Editing a nanobody against an ArnR1-like winged helix-turn-helix protein

The surface this nanobody covers spans two helices, with neighbouring loops and a strand, and mixes basic side chains with nonpolar patches. It belongs to an ArnR1-like winged helix-turn-helix domain-containing protein from unclassified Candidatus Bathyarchaeota. All structures and binding effects here are computed, and none is measured.

Target sequence: MERRTRYDIYADILEVIMKRGVMGVTRISYGANLPVDRAKEALEFLSERGMVKEADYGGNRGYVITAKGGEYVTAHRTVKRFIDE

Starting nanobody: QVQLQESGGGLVQAGGSLRLSCAASERDFDLLSMGWFRQAPGREREFLAQINGDGSQTYYAESVKDRTTISRDNAKNTVYLEMNNLNADDTGIYFCAAAWNYYLRGDEDYAYWGQGTQVTVSS

Here is the predicted structure of the unmutated complex.
């Protein structure tokens, strides 16, 4: 099965944000290879779970990852290593 | 869980160059943003430079921007700091630090710290 699960999508979004530090929905949509509607839905969920938050740094408004979001990415990578072996 | 160890400190002549290394014990090192800080005697710890997980973005404190380079080698789990044209004001303890969030640059925003390496600049 080549399609991403929702949990894979969350990890992809979080990694894109980690790389850039602050990102708006349109850039996240592009970076995570998602339609904008799907990216908005995922970001709403991640925000509700405290894995991202909105921030404004020097006029760059968007989402930043939290410590909990970082923990999700590392946990997801750990699980994937077991599954892909 | 992330452990950091700096190396490369010591005595350096004024006008010379500094090259520090920081080795990380983290399987997902490519996700960590890495920073360098220093603390001169009697002063507060100051931010020098940071680099994001894949090395595509760097940021430098204005006071050292023109003579400082941060880089990383993710195959070796190592981040580097190079600083040229050293003077006595560069004497201090240099710290490697790590965070999951690239954009935040305060020392309270970095969760993981090395023990530091002493750099002493002589004339």
């Amino acid at each position: 099965m080549e399609r991403r699960t929702r949990y894979d999508i969350y990890a992809d979004i979080l990694e894109v944000i980690m790389k850039r530090g602050v990102m708006g929905v349109t850039r996240i949509s592009y970076g995570a290879n998602l339609p904008v509607d799907r990216a908005k839905e995922a970001l709403e969920f991640l925000s509700e779970r405290g894995m991202v938050k909105e921030a404004d740094y020097g006029g760059n408004r968007g989402y930043v990852i939290t410590a909990k979001g970082g923990e999700y990415v590392t946990a997801h990578r750990t699980v994937k290593r077991f599954i892909d072996e | 869980q992330v452990q950091l160890q700096e190396s490369g400190g010591g005595l350096v002549q004024a006008g010379g160059s500094l090259r520090l290394s920081c080795a990380a014990s983290e399987r997902d090192f490519d996700l960590l943003s890495m920073g360098w800080f220093r603390q001169a005697p009697g002063r507060e710890r100051e931010f020098l430079a940071q680099i994001n997980g894949d090395g595509s973005q760097t940021y430098y404190a204005e006071s050292v921007k023109d003579r400082t380079t941060i880089s990383r080698d993710n195959a070796k789990n190592t981040v580097y700091l190079e600083m040229n044209n050293l003077n006595a004001d560069d004497t201090g303890i240099y710290f490697c630090a790590a965070a999951w969030n690239y954009y935040l640059r305060g020392d309270e925003d970095y969760a993981y710290w090395g023990q530091g390496t002493q750099v002493t600049v002589s004339s």

Numbering is sequential along each chain, with no antibody scheme. Edited residues belong to the binder, and the residues they contact belong to the target. Each step is compared with the reference, the best design so far.

Step 1. Binder Asp30, in CDR1, forms a salt bridge with target Arg77. What verdict would you give Asp30Asn for binding?

Prediction: Unfavourable; binding goes down. Asn30 holds no steady contact, and binder Leu31 and Asn101 lose some packing. The amide is similar in size but neutral, so the charge probably matters.

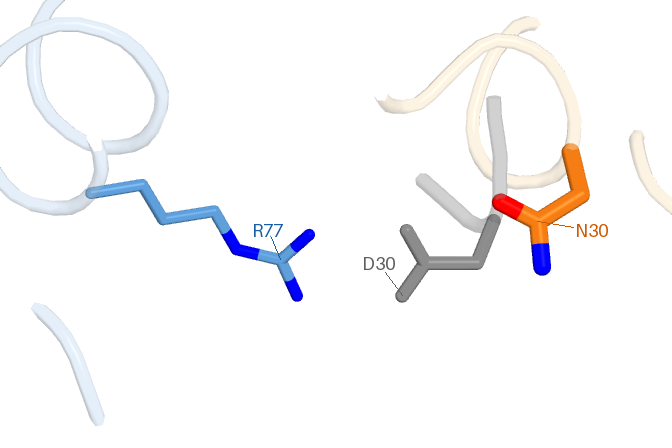
Asp30Asn beside target Arg77, with the old side chain gray, the new one orange and target residues blue. Each close-up shows one of several predicted models, with close polar atoms joined by dashes; the description keeps to bonds found in a majority of the models.

Step 2. Ser56, in CDR2, has no steady target contact. Is it correct to say that Ser56Leu outperforms the reference?

Prediction: Incorrect; performance is on par. Leucine finds no partner either, so its extra nonpolar surface apparently goes unused.

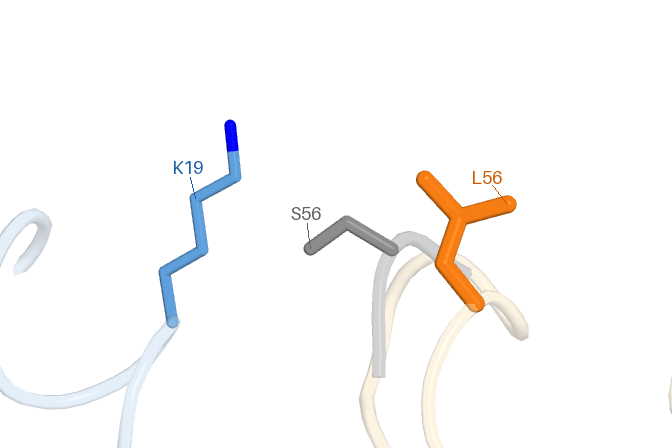
Ser56Leu with target Lys19.

Step 3. Asp28, in CDR1, lies against target Thr74 and Arg77 and forms salt bridges with Arg77 and Arg81. Asn101, in CDR3, touches Ile65 and hydrogen-bonds to its backbone. Is combining Asp28Tyr and Asn101Phe likely to harm binding?

Prediction: Yes, likely harmful. Tyr28 keeps the packing but trades the salt bridges for hydrogen bonds to Thr78 and Arg81. Phe101 touches Ile65 but has no polar side chain to bond with it. Either loss could be responsible.

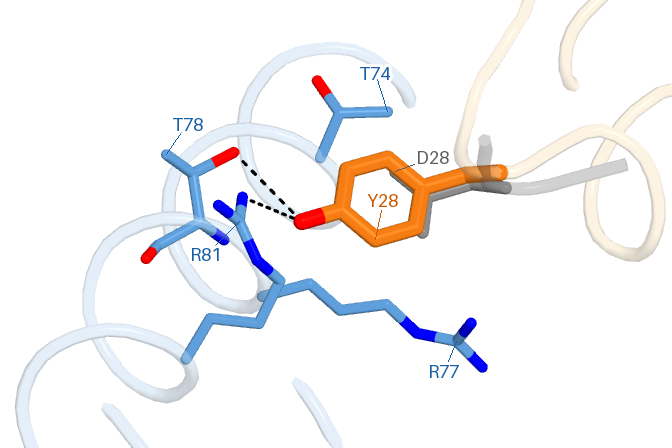
Asp28Tyr with target Thr74, Arg77, Thr78 and Arg81.

Step 4. Leu104, in CDR3, rests on target Tyr57. Can Leu104Trp be regarded as beneficial for engaging the target?

Prediction: No, it is inconsequential. The indole meets Val64 instead, seemingly swapping one nonpolar contact for another of similar worth.

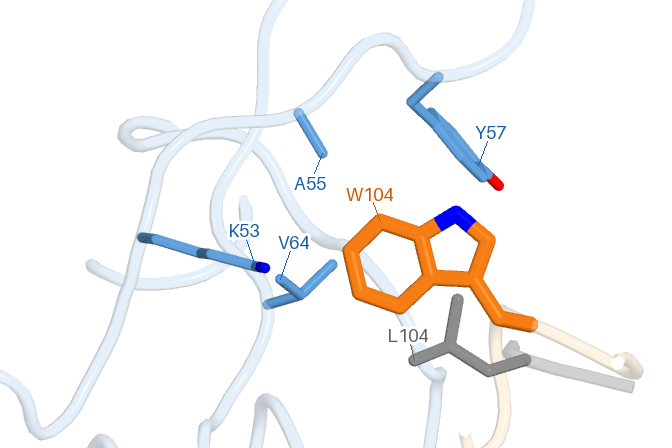
Leu104Trp with target Ala55, Tyr57 and Val64.

Step 5. Leu31, in CDR1, nestles among target Glu15, Met18, Val73 and Arg77. How would you judge Leu31Phe?

Prediction: Very unfavourable; binding drops sharply. The variant has no reliable placement on the target. A rigid ring may be too bulky for this space between helices.

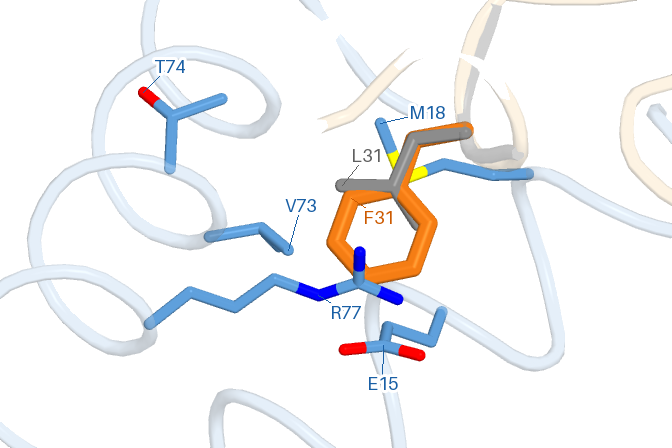
Leu31Phe laid onto the reference pose, with target Glu15, Met18, Val73 and Arg77.

Step 6. Tyr102, in CDR3, only grazes target Met18, Arg20 and Gly21. Does Tyr102Asp outperform the reference?

Prediction: No; the two are on par. Asp102 touches Lys19 and makes a backbone-to-backbone hydrogen bond with Met18. The binder shifts, gaining contacts with Arg20, Val22 and Tyr57 while losing others with Glu15, Met18 and Ile65. These changes may cancel.

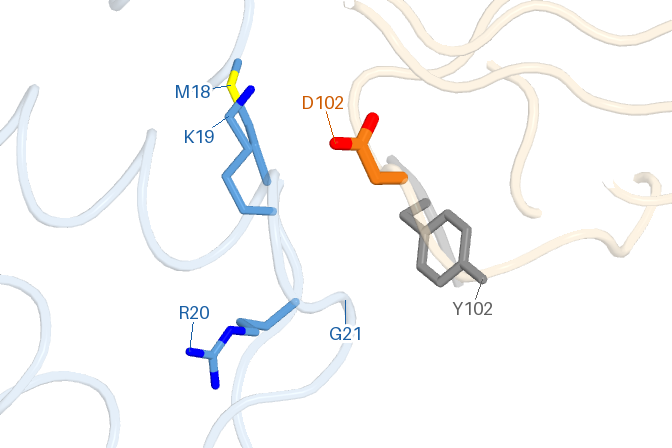
Tyr102Asp with target Met18, Lys19, Arg20 and Gly21.

Step 7. Is Tyr102Pro, replacing the same loosely engaged tyrosine, likely to be harmful?

Prediction: Yes, binding likely suffers. Pro102 does pack against target Met18 and Gly21, but proline restricts the backbone and lacks an amide hydrogen, which may suit this loop poorly.

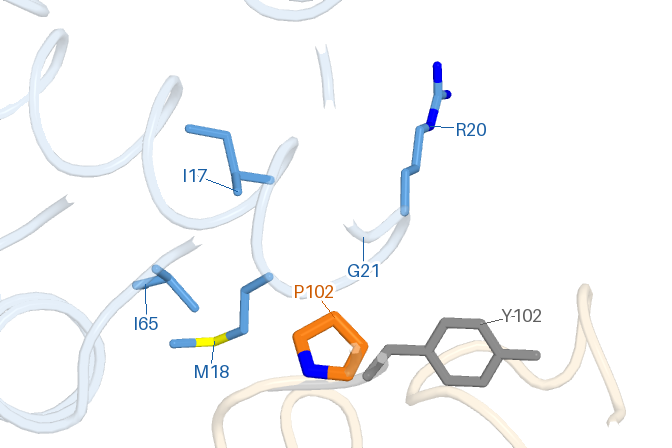
Tyr102Pro with target Met18, Arg20 and Gly21.

Step 8. Binder Asp28 pairs with target Arg77 and Arg81 and touches Thr74. Can Asp28Arg be regarded as beneficial?

Prediction: No, it is detrimental. The binding arrangement becomes uncertain. Reversing the charge beside two arginines plausibly turns attraction into repulsion.

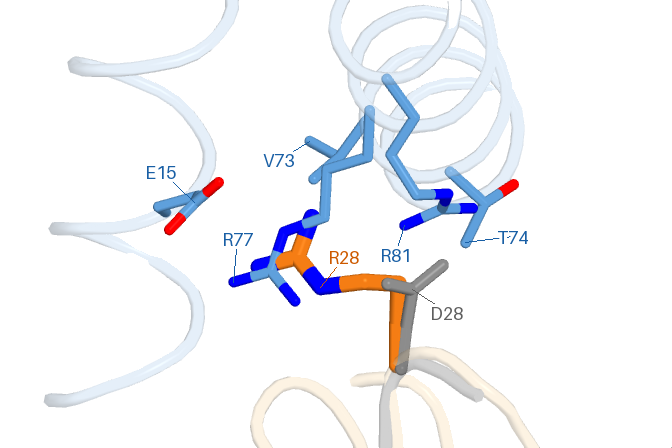
Asp28Arg laid onto the reference pose, with target Thr74, Arg77 and Arg81.

Step 9. Asn101 packs and bonds with target Ile65, while Tyr102 brushes the Met18 region. What is your verdict on Asn101Tyr with Tyr102Leu?

Prediction: Neutral; binding is flat. Tyr101 spreads over Ile65, Thr66, Ala67 and Gly70 and bonds to the Ala67 backbone, while Leu102 has no steady partner. The binder moves, gaining salt bridges to Lys19 and Arg20 but losing packing on Gly21 and Val22. Neither edit's effect can be separated out.

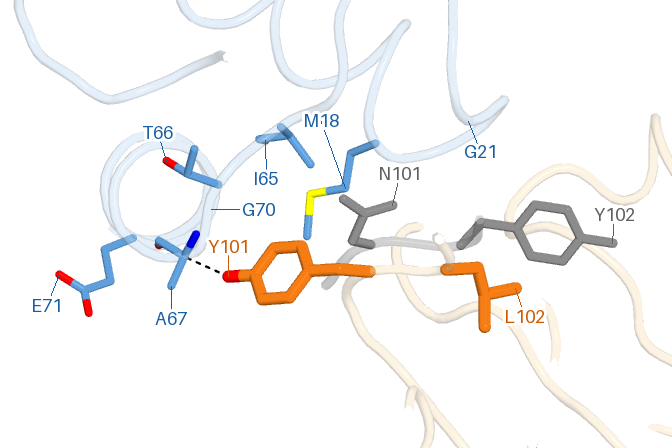
Asn101Tyr and Tyr102Leu with target Met18, Ile65, Thr66, Ala67 and Gly70.

Step 10. Tyr103, in CDR3, covers target Gly21, Val22 and Tyr57 and hydrogen-bonds to Asn60 and the Tyr57 backbone. Is it correct that Tyr103Asn outperforms the reference?

Prediction: Correct; it does, and it becomes the new reference. Asn103 keeps packing and a backbone hydrogen bond with Tyr57 but drops the other partners. The contacts do not explain the gain.

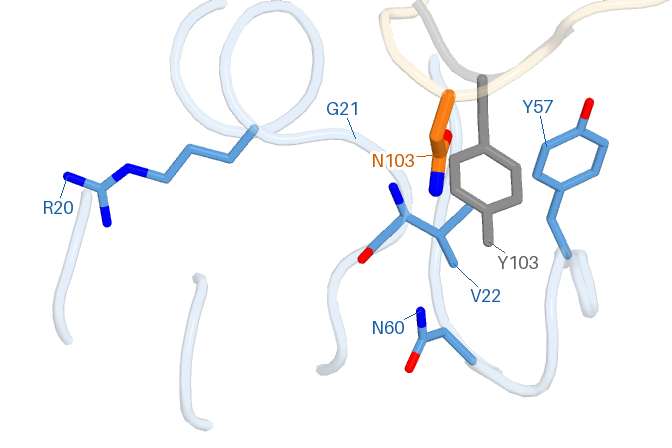
Tyr103Asn with target Gly21, Val22, Tyr57 and Asn60.

Step 11. Leu31 still sits among target Glu15, Met18, Val73 and Arg77. Is Leu31Gly likely to harm binding?

Prediction: Yes, likely very harmful. No dependable complex emerges. Glycine presumably leaves the space empty and loosens the loop. Together with Leu31Phe, this suggests a need for a nonpolar side chain of about leucine's size.

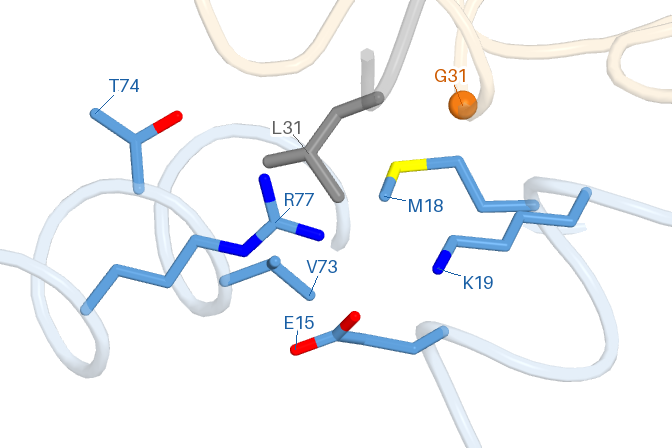
Leu31Gly with target Glu15, Met18, Val73 and Arg77.

Step 12. Arg27, in CDR1, lies against the like-charged target Arg81, while Asp28 forms salt bridges with Arg77 and Arg81. Would Arg27Lys with Asp28Leu benefit engagement?

Prediction: No, the pair is severely detrimental, and the binder's position is unresolved. Lysine keeps the positive charge, whereas leucine removes a negative one. That loss would fit the other Asp28 variants, though Arg27Lys may contribute.

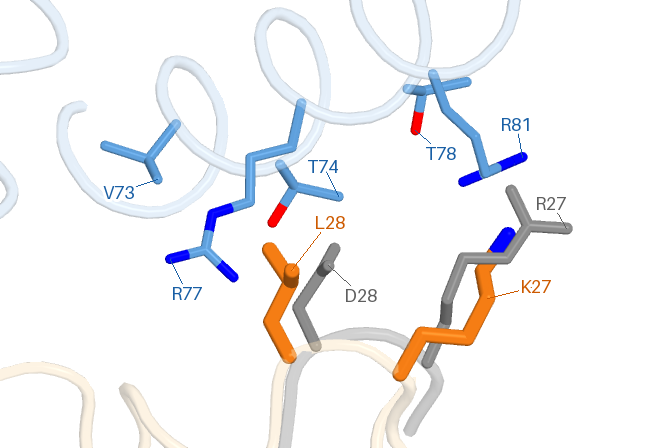
Arg27Lys and Asp28Leu with target Thr74, Arg77 and Arg81.

Step 13. In the current reference, Tyr102 leans on target Arg20. What verdict would you give Tyr102Trp?

Prediction: Favourable; binding goes up, and the edit is kept. Trp102 packs along Lys19, Arg20 and Gly21, and its backbone bonds to that of Met18. Asp102 made this bond without an overall gain, so the broad indole probably adds something of its own.

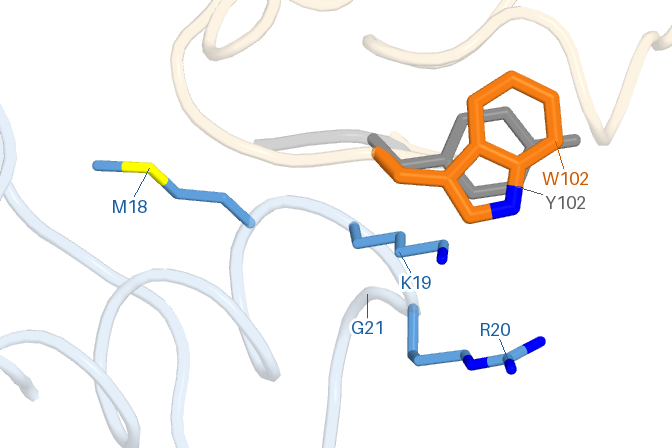
Tyr102Trp with target Met18, Lys19, Arg20 and Gly21.

Step 14. Trp100, in CDR3, lies across target Met18, Ala67, Gly70 and Thr74. Is it correct to say that Trp100Tyr beats the reference?

Prediction: Incorrect; performance is about equal, so tryptophan stays. Tyr100 retains all these partners except Thr74. Either aromatic seems able to cover the flat patch around Gly70.

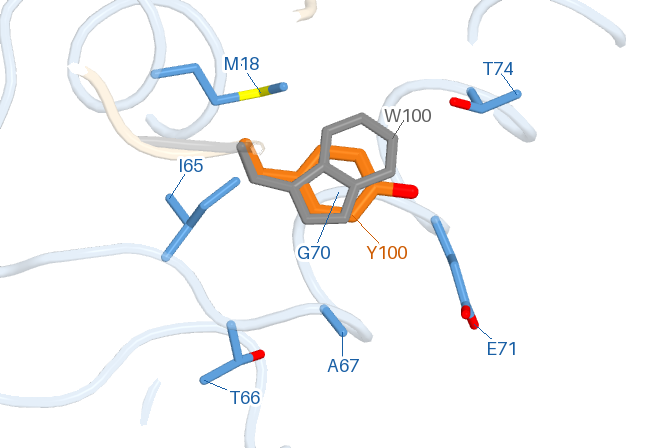
Trp100Tyr with target Met18, Ala67, Gly70 and Thr74.

Step 15. Asp109 and Ala111, both in CDR3, make no lasting target contact. Is Asp109Phe with Ala111His likely to be harmful?

Prediction: No, likely strongly beneficial, and both edits are carried forward. Phe109 meets Tyr57, while His111 packs against Ile65, Thr66 and Ala67 and hydrogen-bonds to the Ile65 backbone. Binder Trp100 gains a bond to the Ala67 backbone and binder Leu104 reaches Gly21 and Val22, although CDR1 loses some packing. Two idle positions now extend the interface, a likely reason for the gain, but their shares are unknown.

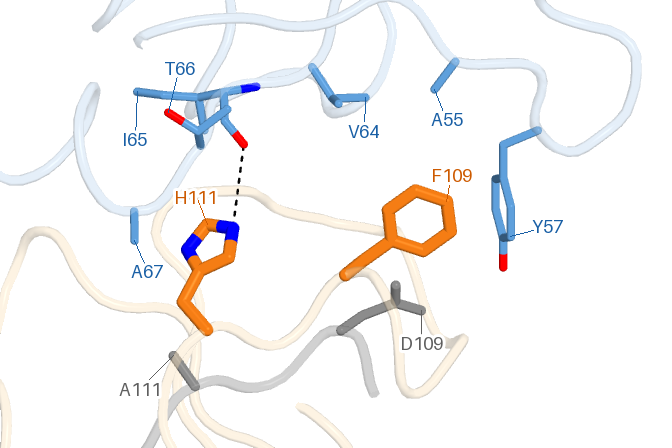
Asp109Phe and Ala111His with target Tyr57, Ile65, Thr66 and Ala67.

Step 16. Trp102's steady contact is now its backbone hydrogen bond with target Met18. Can Trp102Leu be regarded as beneficial?

Prediction: No, it is detrimental. Leu102 touches Lys19 but loses the bond, and binder Asp28 loses its salt bridge to Arg77. Tryptophan may help hold the loop in place.

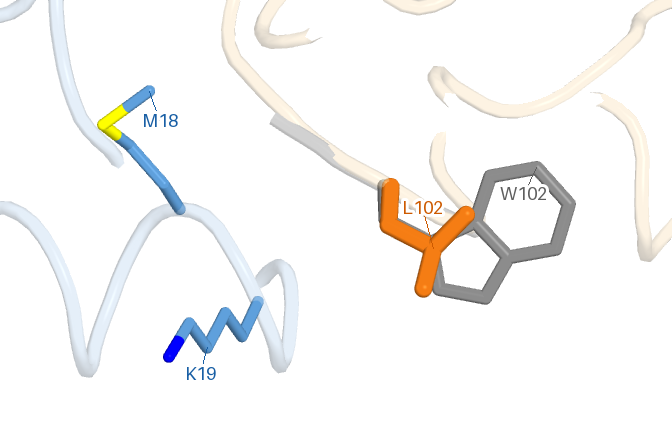
Trp102Leu with target Met18 and Lys19.

The best design overall comes from step 15 and carries Tyr102Trp, Tyr103Asn, Asp109Phe and Ala111His. It is predicted to bind far better than the start, with a confidently modelled interface.

Final nanobody: QVQLQESGGGLVQAGGSLRLSCAASERDFDLLSMGWFRQAPGREREFLAQINGDGSQTYYAESVKDRTTISRDNAKNTVYLEMNNLNADDTGIYFCAAAWNWNLRGDEFYHYWGQGTQVTVSS

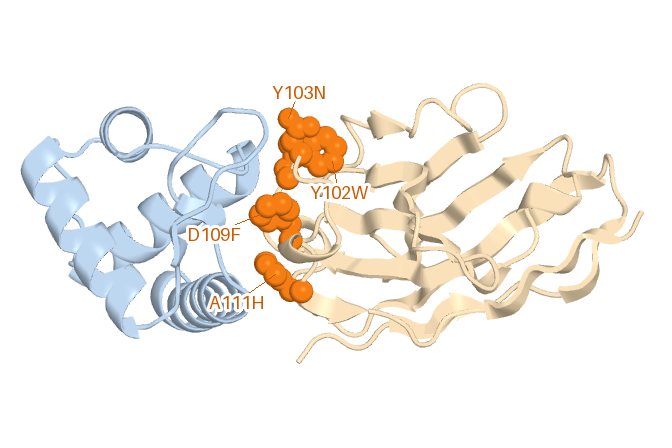
The final complex, with the target pale blue, the binder pale orange and side chains that differ from the start as orange spheres.

For this target, the predictions favour acidic side chains at binder positions 28 and 30, facing target Arg77 and, for position 28, Arg81. Beside them, they favour leucine at 31 against target Met18 and Arg77. Removing those charges, or putting phenylalanine or glycine at 31, is best avoided.

In CDR3, they favour an aromatic at 100 over target Met18 and Gly70, tryptophan at 102 in preference to tyrosine or leucine, and asparagine over tyrosine at 103. Proline at 102 is disfavoured. Nonpolar binder Leu104 covers target Val22, Tyr57 and Val64, and binder Phe109 and His111, favoured as a pair, add an aromatic against target Tyr57 and a polar ring along target Ile65 to Ala67. Extra bulk that reaches nothing, as at binder position 56, brings no predicted benefit.